The binder covers a mostly helical surface of an AraC-like DNA-binding protein from Alphaproteobacteria, where leucine and valine side chains lie among charged residues and short loops. It is a 75-residue minibinder that meets this surface with its first and third helices.

Target sequence: MFDTLSCRSATESSVHVPLAGEAMAAGAISLCSSESGASTARPRRPCAALPKWRLKRVVDHIEAHLGEPITLGDLAAAAKLTRMHFAAQFRVATGLRPHEYLLRRRIDEARRLLLDESLSIVEIALTVGFQTQAHFTTVFGRFVGETPSRWRRAQAAERKPIMAPRRGGERTEILSSCSLS

Starting binder sequence: SYEEPLLPMVRAIQREMRKFRARGSMSKREKRRIVRRMIRRFAPRGISRKTIRRILRHFFRRFARDNARRARSQQ

Predicted complex (target, then binder):
Amino acid sequence: MFDTLSCRSATESSVHVPLAGEAMAAGAISLCSSESGASTARPRRPCAALPKWRLKRVVDHIEAHLGEPITLGDLAAAAKLTRMHFAAQFRVATGLRPHEYLLRRRIDEARRLLLDESLSIVEIALTVGFQTQAHFTTVFGRFVGETPSRWRRAQAAERKPIMAPRRGGERTEILSSCSLS
Amino acid sequence: SYEEPLLPMVRAIQREMRKFRARGSMSKREKRRIVRRMIRRFAPRGISRKTIRRILRHFFRRFARDNARRARSQQ
């Protein structure tokens, strides 16, 4: 669109790479990148951290809508802030951009679901808010370091000690208690 | 493909869960009603009743977990 290099000038060596979840919401120059300095005579304008009550509203919205489309605008509205102010303050408060936080939450929930071997990978992907299994697998690998299928298999192997006292087919009753969190 | 009916079903389930969020609880009868509704709507589109029940069980568990989290943060 028109968003590329709109904040040119050599002095703005900030990244211009839009994030996936923020690409359509990035209508302004990142305000955090322009105001961090304190080397001038004028006082700097540091980004304030999102207050706890606003953060709670955002977290509650994310949890209520985790598997649904969520835009930067949705989260900013939940925080009762503009998109620019929200994104900056959220990053100060959490260390993550809003989209990165959302993806992490979706992957965390996916890992809980992967422990249920009766759910297929595609069922999990769609349940936690990805549009396709392929996209889910890519993001899961980025956050976790391996594919969902391999991670699931590794978790199952960790829960089954190598003992052959009986038949390994009756190992279910103990496994549920281990995932109590 | 199999993904096509699955996503609309997940959306419908999420809409049902939101109806109970303020109350923070769901009776066994209400859960059964949701299960029957999802089976009626989505089994003809190729999602087995077993799969529908498994996915709903996850949503009911997540609903309970999130309500407990919210209740704790209110204290």

Every structure and outcome here is a computed view of the interface, not a laboratory measurement. Each variant is made from the best design so far and compared with it, and substitutions are always in the binder.

## Glu3Pro and Arg11Ser

Problem: What do Glu3Pro and Arg11Ser, both in helix 1, do to predicted affinity?

Solution: They lower it sharply and are dropped. Binder Glu3 rests against target Val122 and Leu126, while binder Arg11 only grazes the surface. The variant has no reliable placement. Proline may disturb the helix, but neither substitution is tested alone.

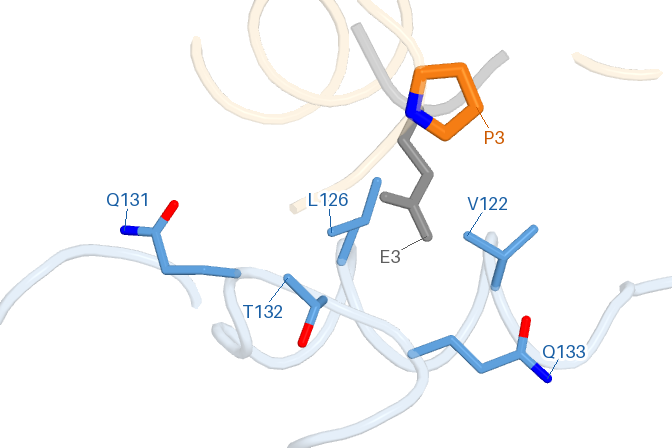
Glu3Pro is overlaid on the earlier pose, with the old side chain gray, the new one orange, and target Val122, Leu126 and Gln133 among the blue residues. In every panel, a dashed line is a polar contact in that particular model; the description keeps to bonds found in a majority of the models.

## Gln14Asp and Arg54Gln

Problem: Up, down or flat: where does predicted binding go after Gln14Asp and Arg54Gln?

Solution: Far down, so the starting design stays. Binder Gln14, in helix 1, and Arg54, in helix 3, hydrogen-bond to the target backbone at Gly67 and Ser118 respectively. The variant's pose is uncertain. Repulsion between the aspartate and target Glu68 could contribute, as could losing arginine's reach.

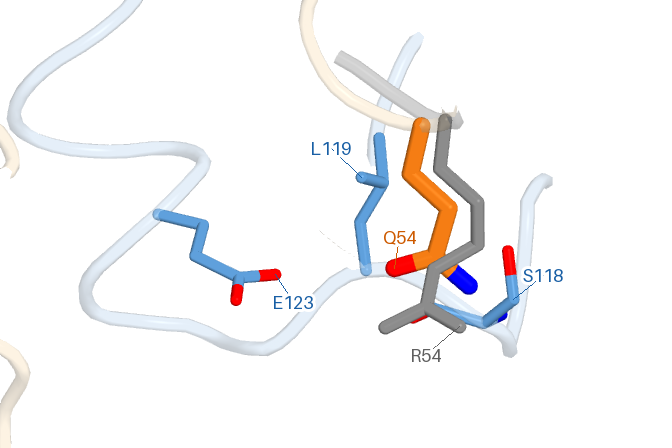
Arg54Gln is overlaid on the earlier pose beside target Ser118, Leu119 and Glu123.

## Gln14Asn

Problem: Is the Gln14Asn variant expected to bind less or more avidly than the best design so far?

Solution: Far more avidly, and it is carried forward. Binder Asn14 keeps the hydrogen bond to the backbone of target Gly67 and still lies against target Glu68, though it no longer presses on Gly67. The shorter amide may fit this loop more comfortably, but the contacts do not explain so large a gain.

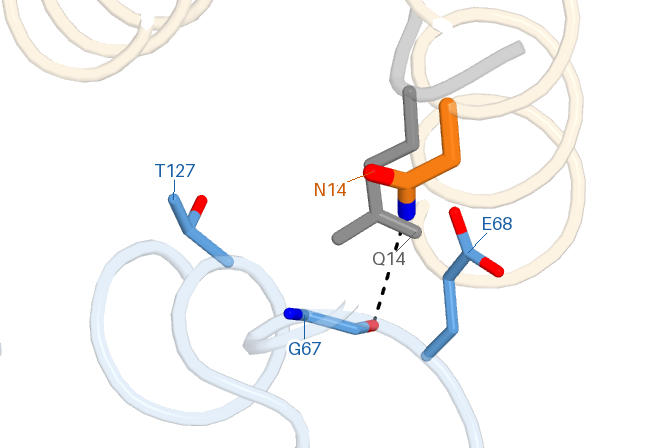
Gln14Asn is shown with target Gly67, Glu68 and Thr127.

## Leu7Phe and His58Lys

Problem: How do Leu7Phe in helix 1 and His58Lys in helix 3 affect modelled affinity?

Solution: They reduce it greatly, and neither is kept. Binder Leu7 makes only glancing contact, whereas binder His58 nestles against target Leu113, Asp116 and Leu119 and hydrogen-bonds to the aspartate. The variant cannot be placed with confidence. Phenylalanine may be too bulky, or lysine's charge may sit poorly beside the leucines.

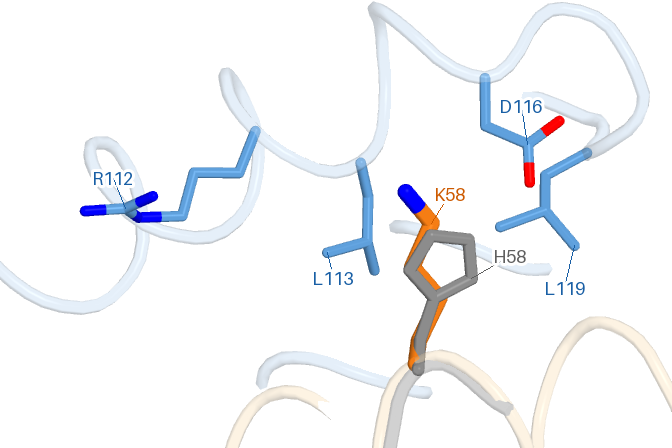
His58Lys is overlaid on the earlier pose near target Arg112, Leu113, Asp116 and Leu119.

## Thr51Ser and Asp66Val

Problem: Is computed binding up, down or flat after Thr51Ser and Asp66Val in helix 3?

Solution: Up, and both are adopted. Binder residue 51 goes from resting on target Glu123 to merely brushing it. Binder Val66 touches target Glu63 as the aspartate did, plausibly without the repulsion between two acids. Binder Arg62 gains a salt bridge to that same glutamate, though it also nears the positive target Arg105, and binder Arg11 gains a hydrogen bond to target Gln131. Either substitution could be responsible.

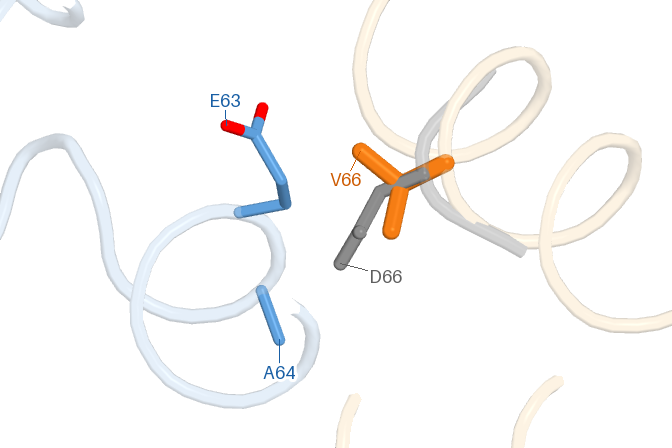
Asp66Val is shown near target Glu63 and Ala64, with the old binder laid onto the new pose.

## Arg11Lys

Problem: Does Arg11Lys make predicted binding weaker or stronger?

Solution: It is about equally strong, and arginine stays. Binder Lys11 loses the hydrogen bond to target Gln131 and finds no lasting partner, which suggests that this bond contributes little.

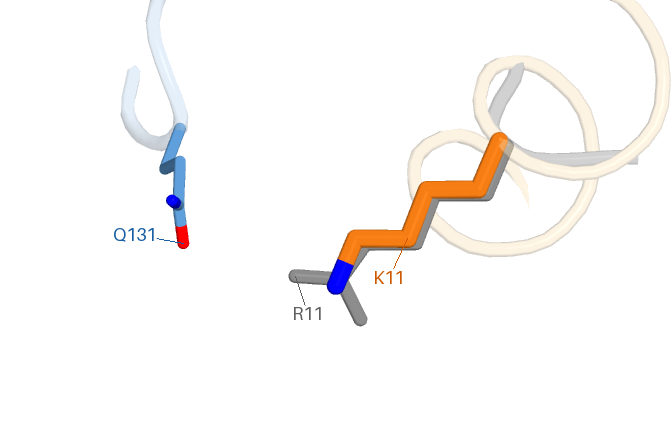
Arg11Lys is shown with target Gln131.

## Leu7Met and Ile55Asn

Problem: What do Leu7Met and Ile55Asn do to expected affinity?

Solution: They lower it steeply and are discarded. Binder Met7 keeps leucine's contact with target Leu126 and adds target Gln131. In helix 3, binder Ile55 lies against target Glu123. In the variant, binder Asn55 and Ser51 hydrogen-bond to that glutamate, while binder Tyr2 loses its bond to it. The new polar contacts may not repay the lost packing, though methionine could share the blame.

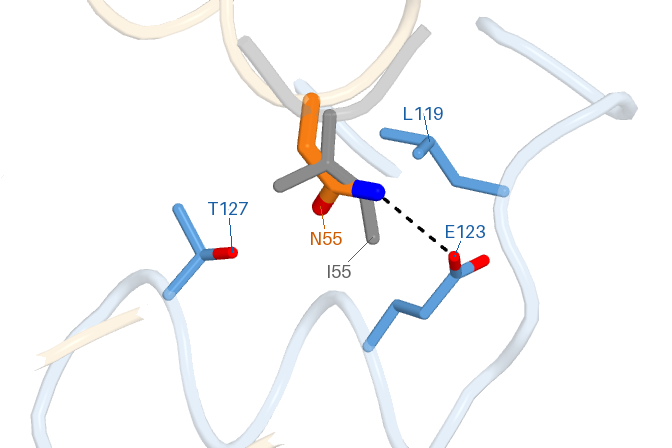
Ile55Asn is shown with target Leu119, Glu123 and Thr127.

## Leu6Ile and Arg18Phe

Problem: Up, down or flat: modelled binding after Leu6Ile and Arg18Phe in helix 1?

Solution: Far down, so neither is retained. Binder Leu6 spans target Val122, Glu123 and Leu126, but isoleucine misses the valine. Binder Phe18 gives up arginine's salt bridge to target Glu68 without a stable replacement, and the whole binder shifts. Both the altered branching and the lost charge are plausible causes.

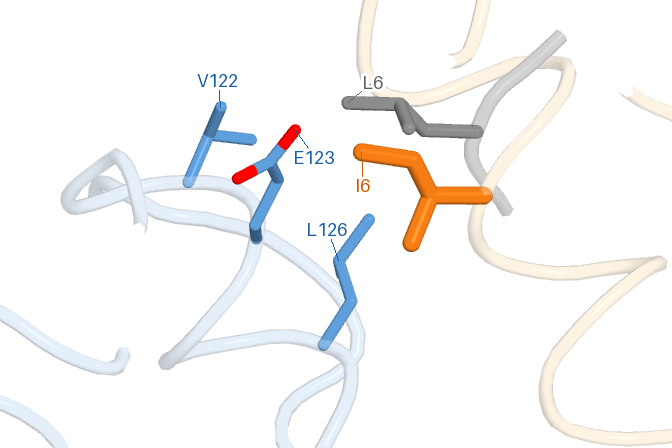
Leu6Ile is shown with target Val122, Glu123 and Leu126.

## Ile55Ala and Arg70Tyr

Problem: Is the variant with Ile55Ala and Arg70Tyr predicted to bind less or more avidly?

Solution: Less avidly, and it is set aside. Late in helix 3, binder Arg70 only skims target Asp60, while tyrosine lies across target Asp60, His61, Ala64 and His65. Binder Ala55, however, loses isoleucine's contact with target Glu123. That loss may outweigh whatever the tyrosine offers.

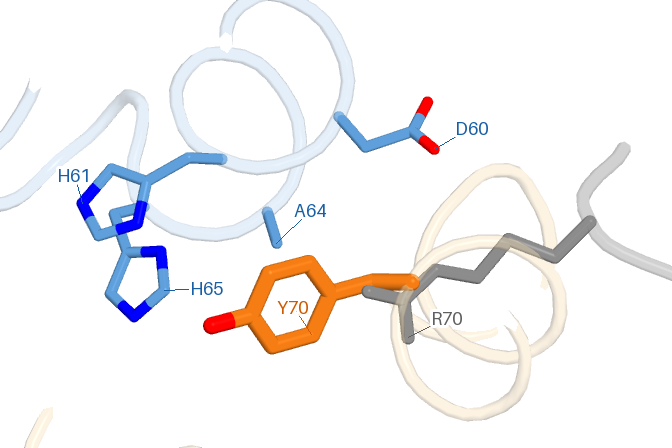
Arg70Tyr is shown near target Asp60, His61, Ala64 and His65, with the old binder laid onto the new pose.

## Phe59Leu and Ser73Tyr

Problem: What do Phe59Leu and Ser73Tyr in helix 3 do to computed affinity?

Solution: Nothing meaningful, and they are not kept. Binder Leu59 covers target Thr127 as phenylalanine did, and binder Tyr73 leans on target Lys56 where serine made a hydrogen bond. Both positions may be tolerant, unless opposite effects cancel.

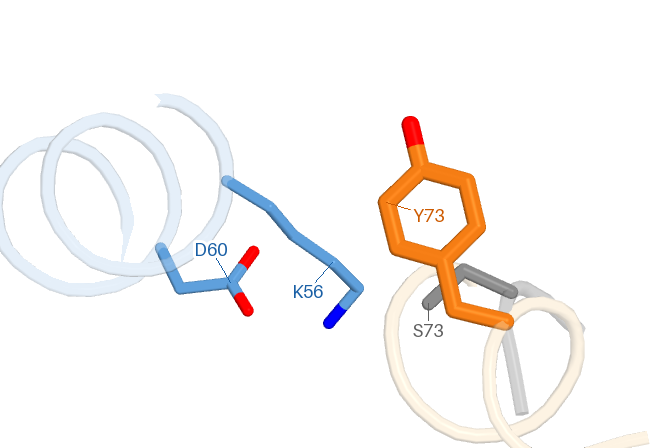
Ser73Tyr is shown with target Lys56 and Asp60.

## Leu6Glu

Problem: Does predicted binding rise, fall or stay flat after Leu6Glu?

Solution: It falls, so leucine stays. Binder Glu6 hardly reaches target Val122 and Leu126, which leucine covered. Binder Glu4 moves onto them, and binder Tyr2 loses its hydrogen bond to target Glu123. A nonpolar patch beside an acid is probably a poor home for another negative charge.

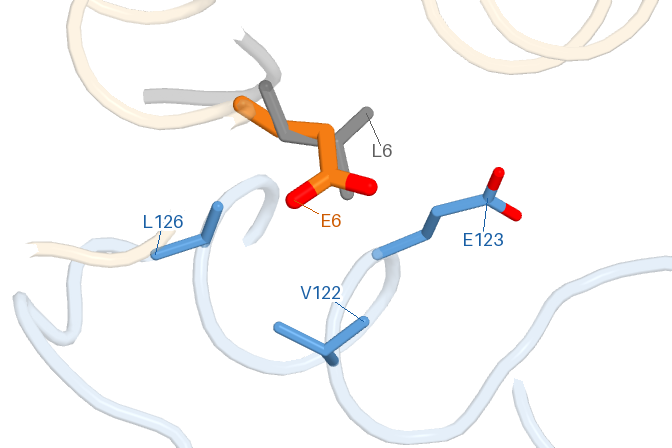
Leu6Glu is shown with target Val122, Glu123 and Leu126.

## Arg21Ser and Arg62Glu

Problem: With Arg21Ser in helix 1 and Arg62Glu in helix 3, is the modelled grip looser or tighter?

Solution: Much looser, and the pair is dropped. Binder Arg21 bonds to the backbone of target Ala64 and pairs with target Glu68, and serine does neither. Binder Arg62 forms salt bridges with target Glu63 and Glu109. Its replacement pairs with target Arg112 but brings a negative charge close to Glu109. The charge reversal probably hurts, though its share is unknown.

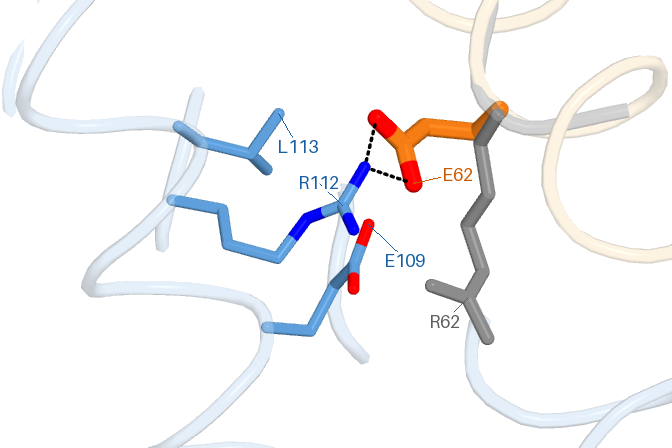
Arg62Glu is shown near target Glu109, Arg112 and Leu113, with the old binder laid onto the new pose.

## Glu3Arg and Arg54His

Problem: What happens to predicted affinity with Glu3Arg and Arg54His?

Solution: It drops, and neither is adopted. Binder residue 3 touches target Val122 either way. Binder His54 still meets target Ser118 but loses the hydrogen bond to its backbone and the contact with target Leu119. Histidine may be too short here, although the charge reversal at binder position 3 could also matter.

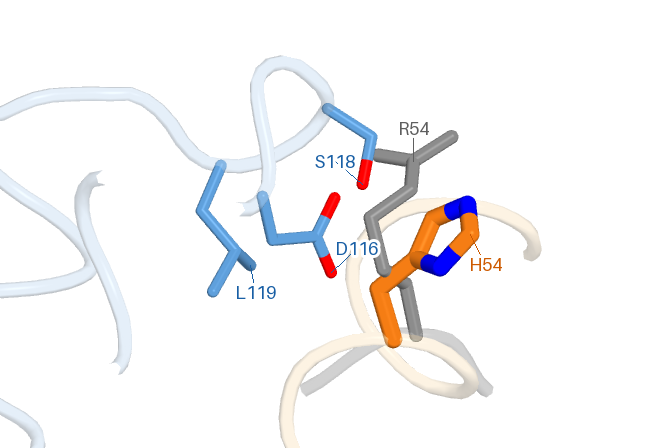
Arg54His is shown with target Asp116, Ser118 and Leu119.

## Pro5Val and His58Gln

Problem: Up, down or flat: expected binding after Pro5Val and His58Gln?

Solution: Up, and both are carried forward. Binder Gln58 preserves the hydrogen bond to target Asp116 and the packing against target Leu113 and Leu119. Binder residue 5 has no persistent contact in either form, but removing proline may help helix 1 settle. Binder Glu3 now reaches target Thr132 and the backbone of Gln133, and binder Arg70 bonds to the backbone of target Asp60. The gain cannot be assigned to one substitution.

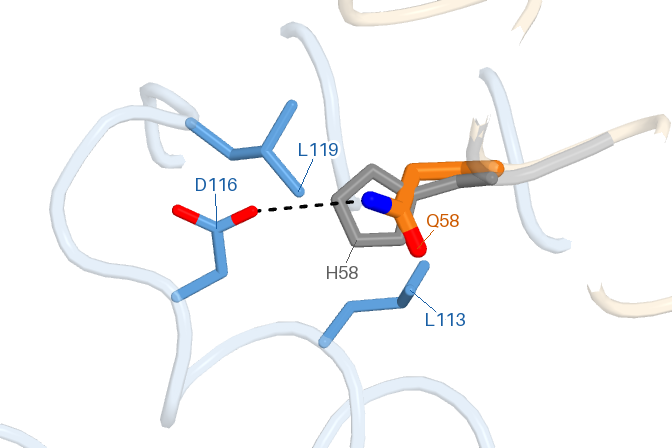
His58Gln is shown with target Leu113, Asp116 and Leu119.

## Glu3Asp

Problem: Is the Glu3Asp variant predicted to bind less or more avidly?

Solution: Less avidly, so glutamate remains. Binder Asp3 still touches target Val122 but loses target Thr132 and the hydrogen bond to the backbone of Gln133. The pose shifts, and binder Arg54 gains a salt bridge with target Glu123. Since the charge is unchanged, shorter reach is the likely cost.

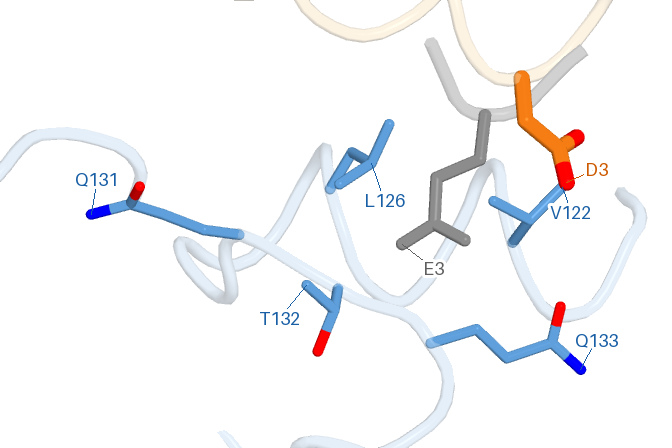
Glu3Asp is shown with target Val122, Thr132 and Gln133.

## Glu3Gln

Problem: What does Glu3Gln do to modelled affinity?

Solution: Affinity holds steady, and the substitution is not kept. Binder Gln3 retains glutamate's contacts with target Val122, Thr132 and Gln133 and adds target Leu126. Together with the aspartate result, this suggests that length and hydrogen bonding matter more here than negative charge.

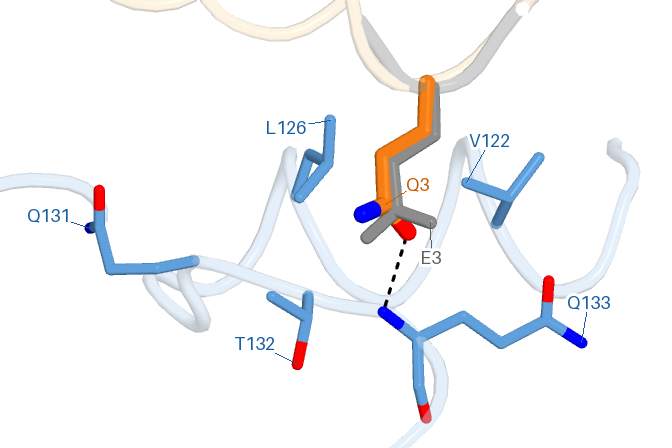
Glu3Gln is shown with target Val122, Leu126, Thr132 and Gln133.

## Arg21Met and Val66Asn

Problem: Is computed binding up, down or flat after Arg21Met and Val66Asn?

Solution: Flat, so the best design so far stands. Binder Met21 trades arginine's polar bonds for packing against target Ala64 and His65. Binder Asn66 stays beside target Glu63 and bonds to its backbone, while binder Arg62 loses its bonds to that residue and binder Arg69 pairs with target Asp60. The gains and losses may balance.

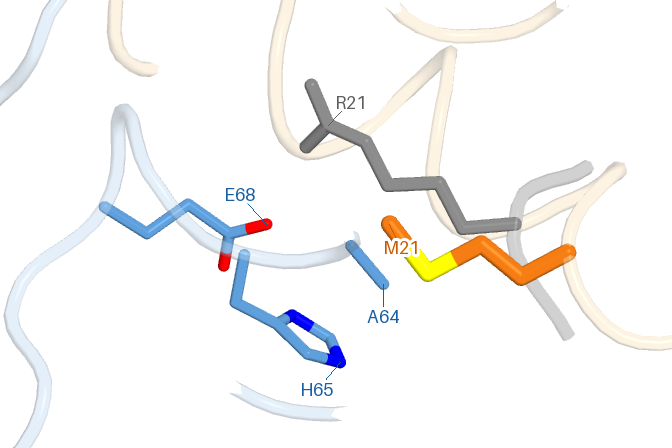
Arg21Met is shown with target Ala64, His65 and Glu68.

## The resulting design

The best design overall carries Pro5Val, Gln14Asn, Thr51Ser, His58Gln and Asp66Val. It is predicted to bind far better than the start, with a confidently modelled interface.

Final binder sequence: SYEEVLLPMVRAINREMRKFRARGSMSKREKRRIVRRMIRRFAPRGISRKSIRRILRQFFRRFARVNARRARSQQ

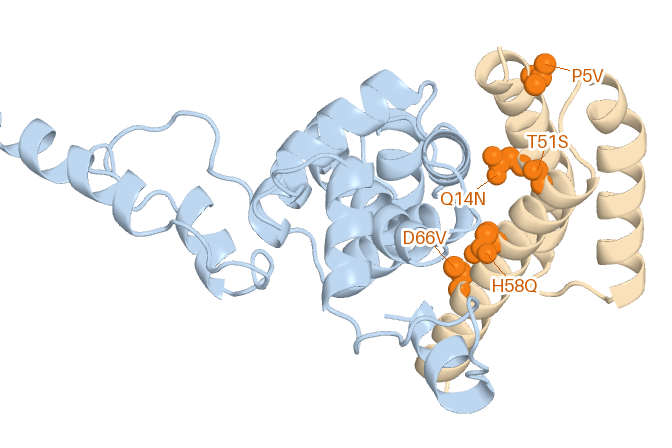
The whole final complex shows the target in pale blue and the binder in pale orange, with side chains that differ from the start as orange spheres.

## What does this target want from a binder?

On binder helix 1, the predictions favor asparagine at position 14, against the target's Gly67 and Glu68 loop, which is the only gain traced to a single substitution. They also favor leucine at binder position 6, over target Val122 and Leu126, and glutamate or glutamine at binder position 3, long enough to reach the backbone of target Gln133.

On helix 3 the evidence comes from paired substitutions and is less certain. The favored binder has Arg54 reaching target Ser118, Ile55 against target Glu123, Gln58 bonding to target Asp116, and Arg62 between target Glu63 and Glu109. An uncharged valine or asparagine appears to suit binder position 66.

The predictions argue against shortening the binder's residue 3 to aspartate or making its residue 6 acidic. More tentatively, they disfavor acids at binder positions 14, 62 and 66, which face target glutamates, and a small or polar residue at position 55. Extra contacts alone do not ensure better predicted binding, especially when existing packing is lost.